# Side-chain swaps in a nanobody against a Maribacter lipocalin-like protein

The target is a lipocalin-like protein from Maribacter, possibly a single domain of it.

Target sequence: MKKLSLTIIAIGVLFSSCSKDAISDKLDELTGKDALVGKWELVEFNVDEEAAGTYLNLAEDALEKLIEEDCAIVTFEFKEDATLVTENAIDYLEFNAGPTGLIVDCPSEKDIETTMYTYVDGVLKFKDKNGEEISAKASIEADVMTVDAEGLDLPNFNTKGELIFNRK

Starting nanobody (VHH) sequence: DVQLVESGGGLVQPGGSLRLSCVASGFSFDLYNMGWVRQAPGKGLEWVSEIPPRGFKFYADSVKGRFAISRDNAKNTLYLQMNRLKPEDTAVYYCARGEFNGGDFDYAGQGTQVTVSS

Predicted complex (target, then binder):
């Protein structure tokens, strides 16, 4: 009873005089932005096989092998200052016909872009290198981020389904 | 009308390099799969390389690590960089346009001759 009465008075005073910084921190908690901050690597893609098209279906086994071999095809780094750094090796993936199917080596080259992001009500938004807005639903549970593949619009992965990222 | 105009062929020594270009017109280039096919003297058509509008690149085993396909969608131009050329690369090279739905090419240019000889 005694501790509760003191806590109520102190909380009341703090809320009545909230600063601009305290309001900003509250918004970040409500939007889940703190959970997004960090580095994320693509580890799985669950796309609609019918919608994926020929190239992704042909490349699937080779891509899964690259990911199992710890090849970082796509990474996102979300920073506290609302900066997003993307590293994208998709344009450097070169598939060759082999005796048992397509084969591909992990590329050493990648495109690196820096932009600003927002994450409000589970919707991630940022601009690509051409200034076009990307808008994708993204959910986070622990160290796993699930992103709508169609909305994220990564080349050859821009179809119905989900892209799975692990926190690094 | 769909037009595909190849250039950059020529005579080169074994181990040399050539860069082929293909200027496209009469269609929305950035929406189509593009590729290179070749025909050696007295032989059928051989698929060489293919590139969708964005992303992945695909190559025949015979050119692995030697050829590089690229495209500039703003210039409606397809490229093939050919390095470490061999006599067996001697052929007429055709720029081709394909639909996404199965990989069949529906148009090809007049071709450009590549000759690799000592």
């Amino acid at each position: 009873m005694k501790k509760l009465s003191l806590t109520i008075i102190a909380i009341g005073v703090l809320f009545s005089s909230c600063s601009k910084d305290a309001i900003s921190d509250k918004l970040d908690e409500l939007t889940g932005k703190d959970a997004l901050v960090g580095k994320w690597e693509l580890v799985e893609f669950n796309v609609d096989e019918e919608a994926a098209g020929t190239y992704l279906n042909l490349a699937e086994d080779a891509l899964e092998k690259l990911i199992e071999e710890d090849c970082a095809i796509v990474t996102f780094e979300f920073k506290e200052d609302a900066t997003l750094v993307t590293e994208n090796a998709i344009d450097y993936l070169e598939f060759n016909a082999g005796p048992t199917g397509l084969i591909v080596d992990c590329p050493s080259e990648k495109d690196i872009e820096t932009t600003m992001y927002t994450y409000v009500d589970g919707v991630l938004k940022f601009k690509d290198k051409n200034g076009e807005e990307i808008s994708a639903k993204a959910s986070i549970e622990a160290d796993v981020m699930t992103v709508d593949a169609e909305g994220l619009d990564l080349p050859n992965f821009n179809t119905k389904g989900e892209l799975i990222f692990n926190r690094k | 009308d769909v037009q595909l105009v190849e250039s950059g062929g020529g005579l080169v020594q074994p181990g040399g390099s050539l860069r082929l270009s293909c200027v496209a017109s009469g269609f929305s280039f950035d929406l189509y799969n593009m590729g290179w096919v070749r025909q050696a003297p007295g032989k059928g058509l051989e698929w060489v390389s293919e590139i969708p509008p964005r992303g992945f690149k695909f190559y025949a085993d015979s050119v692995k690590g030697r050829f590089a396909i690229s495209r500039d969608n703003a210039k409606n131009t397809l490229y093939l960089q050919m390095n470490r050329l061999k006599p067996e690369d001697t052929a007429v090279y055709y720029c081709a346009r394909g639909e996404f739905n199965g990989g069949d090419f529906d148009y090809a240019g007049q071709g450009t001759q590549v000759t690799v000889s000592s």

The site on the target includes helical residues (Tyr55, Leu56, Leu58, Ala59, Leu63, Ile90, Asp91), a strand from Glu94 to Ala97, and loop residues such as Thr54, Leu93, Leu102 and Asp153 to Asn158. Numbering is sequential along each chain and follows no antibody scheme. Below, residues belong to the binder unless marked as the target's.

All structures and effects on binding are computed predictions, not measurements. Each mutant is built on and compared with the running best, initially the starting sequence.

## Phe56Leu/Lys57Ile

Q: Phe56 nestles among target Leu56, Ala59, Leu63, Ile90, Leu93, Phe95, Asn156 and Phe157. Lys57 hydrogen-bonds to the backbone of target Asp91 and lies against target Glu94. Is Phe56Leu/Lys57Ile predicted to make the binder engage more strongly?

A: No, far less strongly. The binder can no longer be placed reliably. Leucine may underfill the hydrophobic pocket, and isoleucine cannot make lysine's side-chain hydrogen bond, but their effects are not separated.

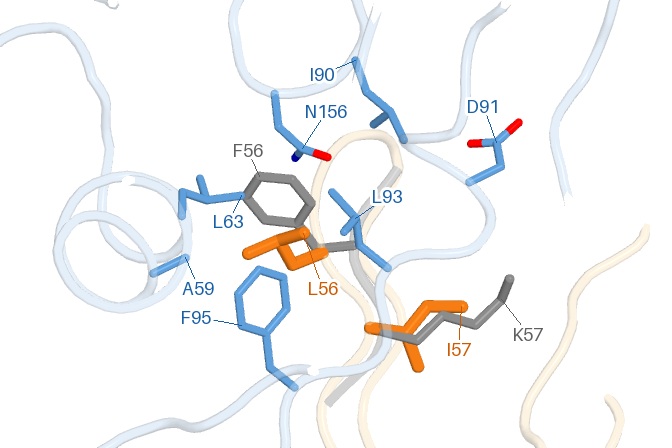
Phe56Leu/Lys57Ile laid onto the earlier pose, with old side chains gray, new ones orange and target residues, including Asp91, Leu93 and Phe95, blue. The close-ups each come from a single predicted structure, whose polar contacts are dashed; the text goes by what most predictions agree on, which may be fewer bonds.

## Phe56Tyr

Q: The Phe56 ring has mostly nonpolar neighbors, including target Ile90 and Phe95. Does Phe56Tyr hurt or help predicted binding?

A: It hurts greatly, and no dependable binding arrangement emerges. Tyrosine adds only a hydroxyl, so the pocket probably lacks the room or the polar partner that this group needs.

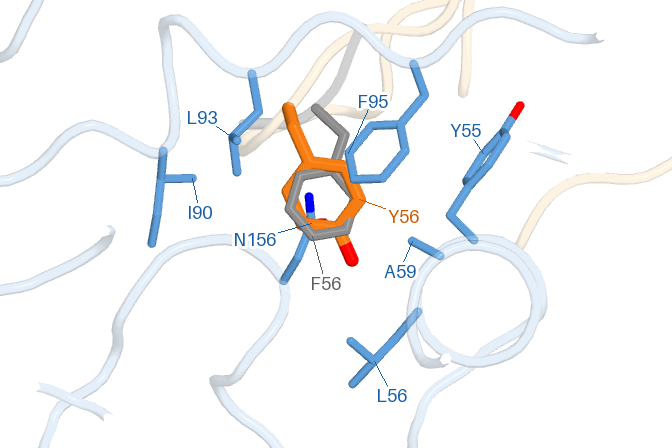
Phe56Tyr with target Leu56, Ala59, Ile90 and Phe95.

## Leu31Asp

Q: Leu31 makes no consistent contact with the target. Does predicted binding drop with Leu31Asp?

A: No, it climbs, and this mutant becomes the running best. Asp31 has no lasting target partner either, so the contacts do not explain the gain.

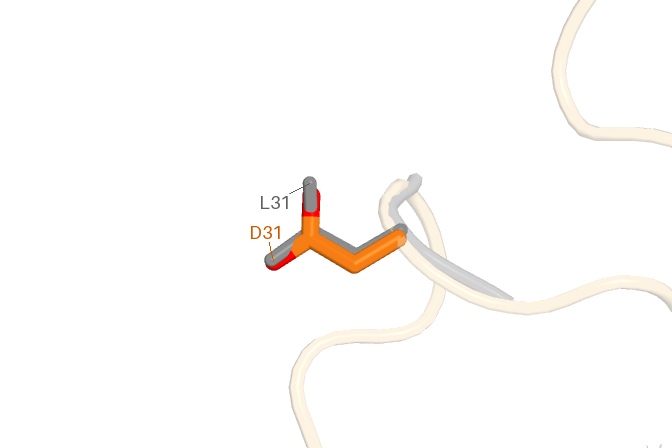
Leu31Asp, with no target residue near enough to draw.

## Phe100Gly/Gly103Phe

Q: Phe100 has no regular target partner, and Gly103 only grazes target Thr54. Should we expect Phe100Gly/Gly103Phe to leave binding intact or change it?

A: Expect a change for the better, and both swaps carry forward. Phe103 rests against target Thr54, Tyr55 and Leu58, while Gly100 stays unengaged. The new ring plausibly helps by covering nonpolar surface, though removing Phe100 may also contribute.

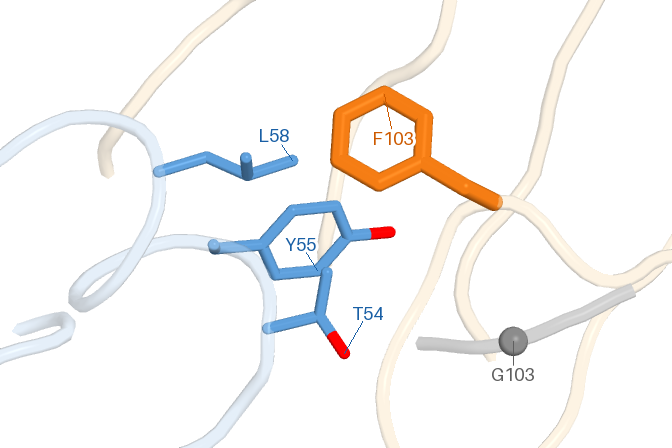
Gly103Phe near target Thr54, Tyr55 and Leu58, with the old binder laid onto the new pose.

## Arg54Thr

Q: Arg54 forms a salt bridge with target Asp153, hydrogen-bonds to that residue's backbone and leans on target Pro155. Its own backbone bonds to target Asn156. After Arg54Thr, does predicted binding go down?

A: Yes, a long way. The binder shifts, and Thr54 merely brushes target Pro155 and Asn156. Short, neutral threonine probably cannot replace arginine's reach and charge at this loop.

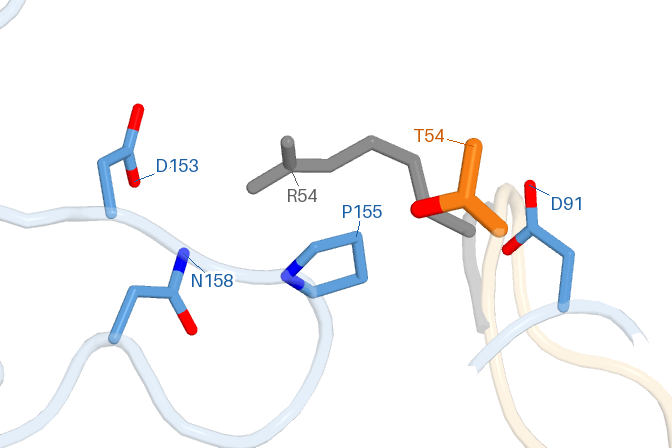
Arg54Thr with target Asp91, Asp153, Pro155 and Asn158.

## Phe56Tyr/Tyr59Met

Q: Phe56 fills the hydrophobic pocket. Tyr59 touches target Glu94 and pairs, backbone to backbone, with target Phe95 and Ala97. What is the computed binding outcome of Phe56Tyr/Tyr59Met?

A: A large reduction. Met59 preserves those contacts, but Tyr56 loses target Leu56, Leu63, Ile90 and Phe157, and Lys57 releases target Asp91 and Glu94. Since Phe56Tyr is damaging alone, it is the likelier cause.

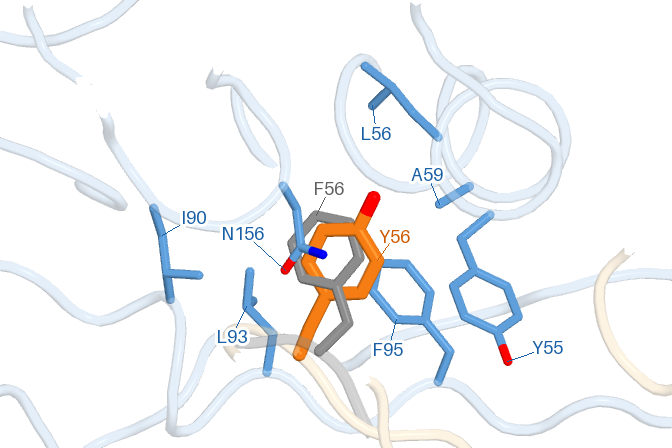
Phe56Tyr with target Ala59, Leu93, Phe95 and Asn156.

## Phe58Tyr

Q: Phe58 sits against target Tyr55, Phe95 and Leu102. Will Phe58Tyr strengthen the modelled binding?

A: No, it weakens it sharply. Tyr58 keeps these neighbors and even adds a hydrogen bond to the backbone of target Tyr55, so the contacts alone do not explain the loss. Stripping water from the hydroxyl may cost more than the bond repays.

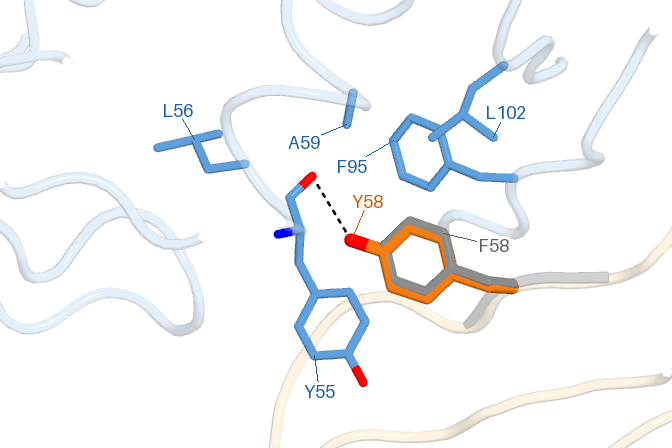
Phe58Tyr with target Tyr55, Phe95 and Leu102.

## Phe56Tyr/Asn101Phe

Q: Phe56 occupies its pocket, while the Asn101 backbone hydrogen-bonds with target Thr54. Is Phe56Tyr/Asn101Phe expected to hurt or help binding?

A: It hurts badly, leaving the binder's position uncertain. The hydroxyl at position 56 could account for this, so little can be concluded about Phe101.

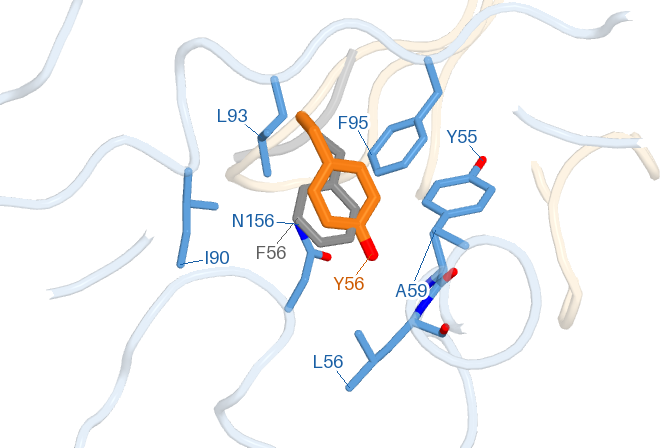
Phe56Tyr with target Tyr55, Leu56, Ile90 and Leu93.

## Asn33Ala/Gly102Pro

Q: Asn33 touches and hydrogen-bonds to target Tyr55, and Gly102 skims target Thr54 and Tyr55. Does predicted binding drop with Asn33Ala/Gly102Pro?

A: No, it climbs, and both swaps join the running best. Ala33 still touches target Tyr55, without the hydrogen bond. Pro102 settles against target Thr54, Tyr55 and Leu58, and Phe58 now reaches target Leu58 and Ala59, although Asn101 and Phe103 let go of target Thr54. Added nonpolar contact and a stiffer loop may outweigh the lost hydrogen bonds, but neither swap can be credited alone.

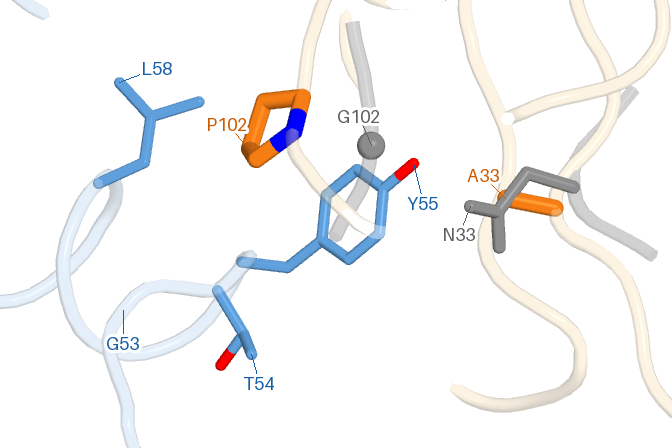
Asn33Ala/Gly102Pro with target Gly53, Thr54, Tyr55 and Leu58.

## Pro102Leu/Asp104Leu

Q: Pro102 covers target Thr54, Tyr55 and Leu58, while Asp104 has no stable target contact. Should we expect Pro102Leu/Asp104Leu to preserve binding or change it?

A: Expect a large change for the worse. Leu102 misses target Leu58, Leu104 finds no partner, and Phe56 loses target Tyr55 and Leu56. Removing proline's rigidity, aspartate's charge or both may reshape the loop.

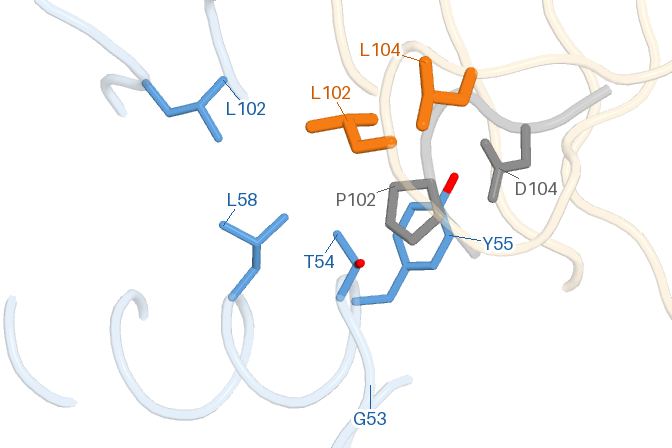
Pro102Leu/Asp104Leu with target Thr54, Tyr55 and Leu58.

## Gly55His/Lys57Ile

Q: The Gly55 backbone and Lys57 side chain both hydrogen-bond with target Asp91, and the Lys57 backbone pairs with target Leu93 and Phe95. After Gly55His/Lys57Ile, does computed binding go down?

A: Yes, steeply, and no trustworthy placement remains. Histidine may crowd the turn, or isoleucine may cost lysine's hydrogen bond. Either could be responsible.

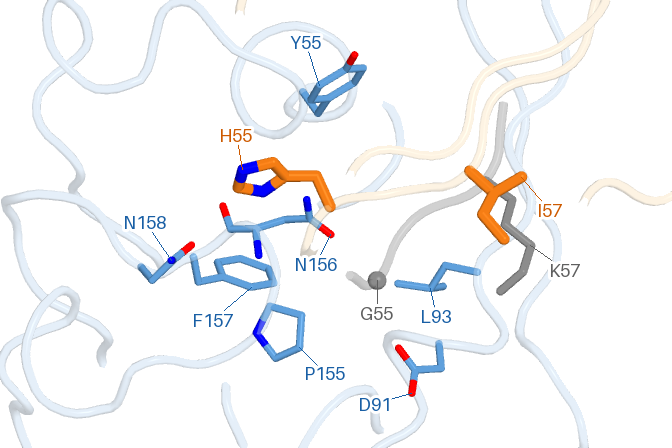
Gly55His/Lys57Ile laid onto the earlier pose, near target Asp91, Leu93 and Pro155.

## Gly55His/Phe103Trp

Q: Gly55 bonds through its backbone to target Asp91, and Phe103 rests on target Leu58. What is the predicted binding outcome of Gly55His/Phe103Trp?

A: A large reduction. Trp103 retains target Leu58, and His55 bonds to target Asp91 and touches target Pro155. However, Arg54 loses its hold on target Asp153 and Pro155. Histidine plausibly displaces the arginine, though tryptophan may share the blame.

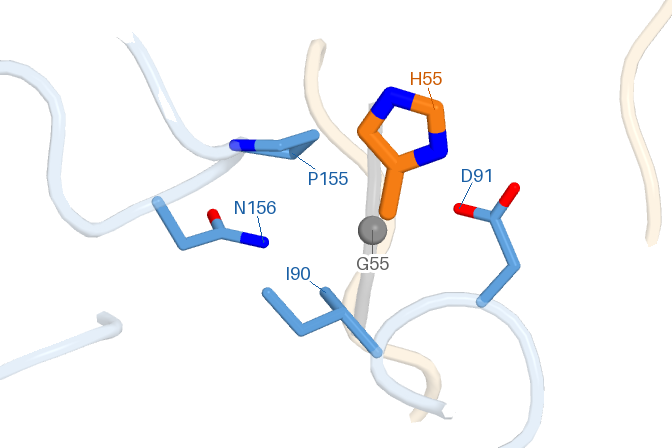
Gly55His with target Ile90, Asp91, Pro155 and Asn156.

## Asn101Gly/Pro102Leu

Q: Asn101 lightly brushes target Gly53 and Tyr55, and Pro102 meets target Thr54, Tyr55 and Leu58. Is Asn101Gly/Pro102Leu predicted to make the binder engage more strongly?

A: No, about as strongly, so the running best is unchanged. Gly101 makes only glancing contact, and Leu102 lies against target Tyr55 and Leu58, while Phe58 and Phe103 lose target Leu58. Proline therefore seems replaceable here. The fall with Pro102Leu/Asp104Leu may stem from Asp104Leu, or Gly101 may help accommodate Leu102.

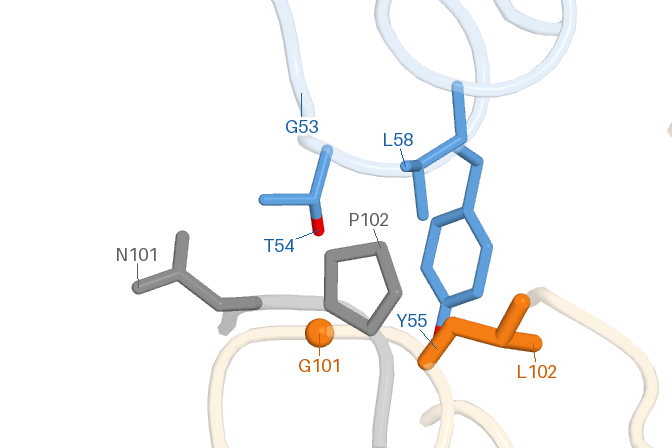
Asn101Gly/Pro102Leu with target Gly53, Thr54, Tyr55 and Leu58.

## Ala33Trp/Phe103Tyr

Q: Ala33 touches target Tyr55, and Phe103 touches target Leu58. Does Ala33Trp/Phe103Tyr hurt or help modelled binding?

A: It hurts greatly. Trp33 meets target Tyr55, but Pro52 and Phe56 lose that ring, and Tyr103 has no persistent target contact. Tryptophan's bulk may disturb the fit around target Tyr55, although its effect is not isolated.

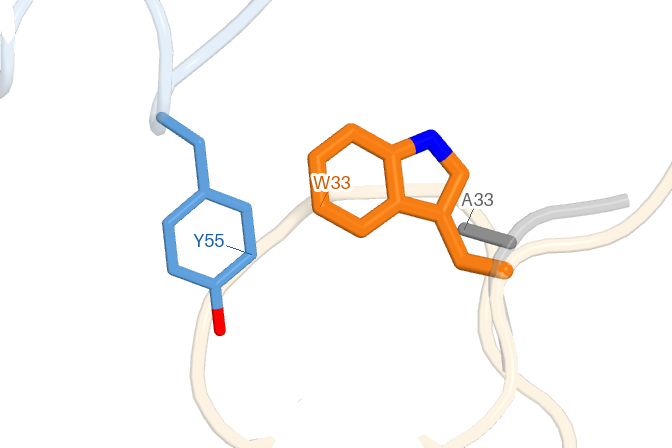
Ala33Trp beside target Tyr55.

## Phe56Tyr/Lys57Tyr

Q: Phe56 is seated in the hydrophobic pocket, while Lys57 bonds to the backbone of target Asp91 and runs alongside target Glu94. Does predicted binding drop with Phe56Tyr/Lys57Tyr?

A: Yes, it drops sharply, and the complex cannot be modelled with confidence. This matches every other mutant carrying Tyr56, so the effect of Tyr57 remains unknown.

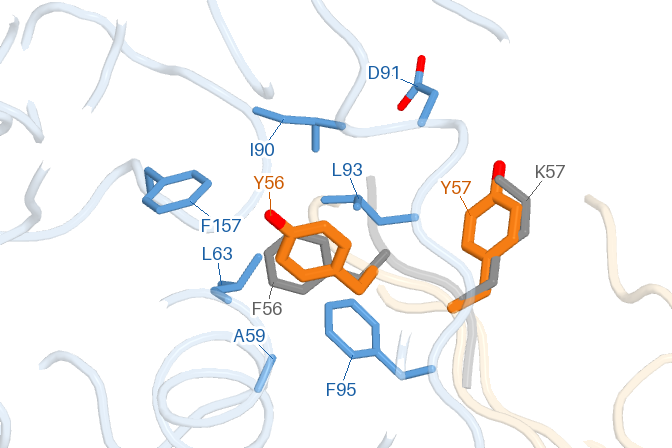
Phe56Tyr/Lys57Tyr laid onto the earlier pose, near target Ile90, Asp91, Leu93 and Phe95.

## Leu31Asp/Asn33Ala/Phe100Gly/Gly102Pro/Gly103Phe

The best design overall combines these swaps. Its predicted binding is far better than the start's, and its interface is modelled with confidence.

Final sequence: DVQLVESGGGLVQPGGSLRLSCVASGFSFDDYAMGWVRQAPGKGLEWVSEIPPRGFKFYADSVKGRFAISRDNAKNTLYLQMNRLKPEDTAVYYCARGEGNPFDFDYAGQGTQVTVSS

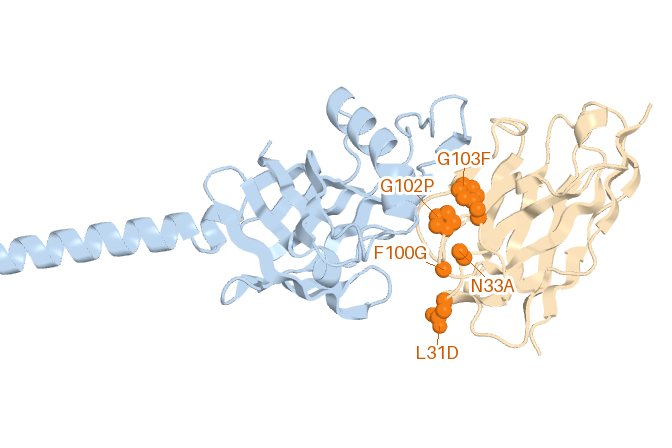
The final complex, with the target pale blue, the binder pale orange and side chains that differ from the start as orange spheres.

## What this target wants from a binder

The predictions favor an interface built on binder positions 54 to 59. Long, positive Arg54 reaches target Asp153, and small Gly55 appears to leave it room. Phe56 fills the hydrophobic pocket, with Phe58 covering the adjoining surface. Lys57 and Tyr59 pair with the target backbone between Leu93 and Ala97, and the lysine side chain adds a hydrogen bond to target Asp91.

They also favor a snug, largely nonpolar fit around target Tyr55 and Leu58: small Ala33 together with Pro102 and Phe103, alongside a hydrogen bond from Glu50 to target Tyr55. Leu102 is tolerated when paired with Gly101. Outside the contact surface, Asp31 is preferred to leucine, and Gly100 is supported only in company with Phe103.

Above all, the predictions argue against tyrosine at 56 or 58 and against trading Arg54 for a short, neutral side chain. With less certainty, because the swaps come in pairs, they also disfavor bulk at 33 or 55, leucine at 56 or 104, and isoleucine at 57.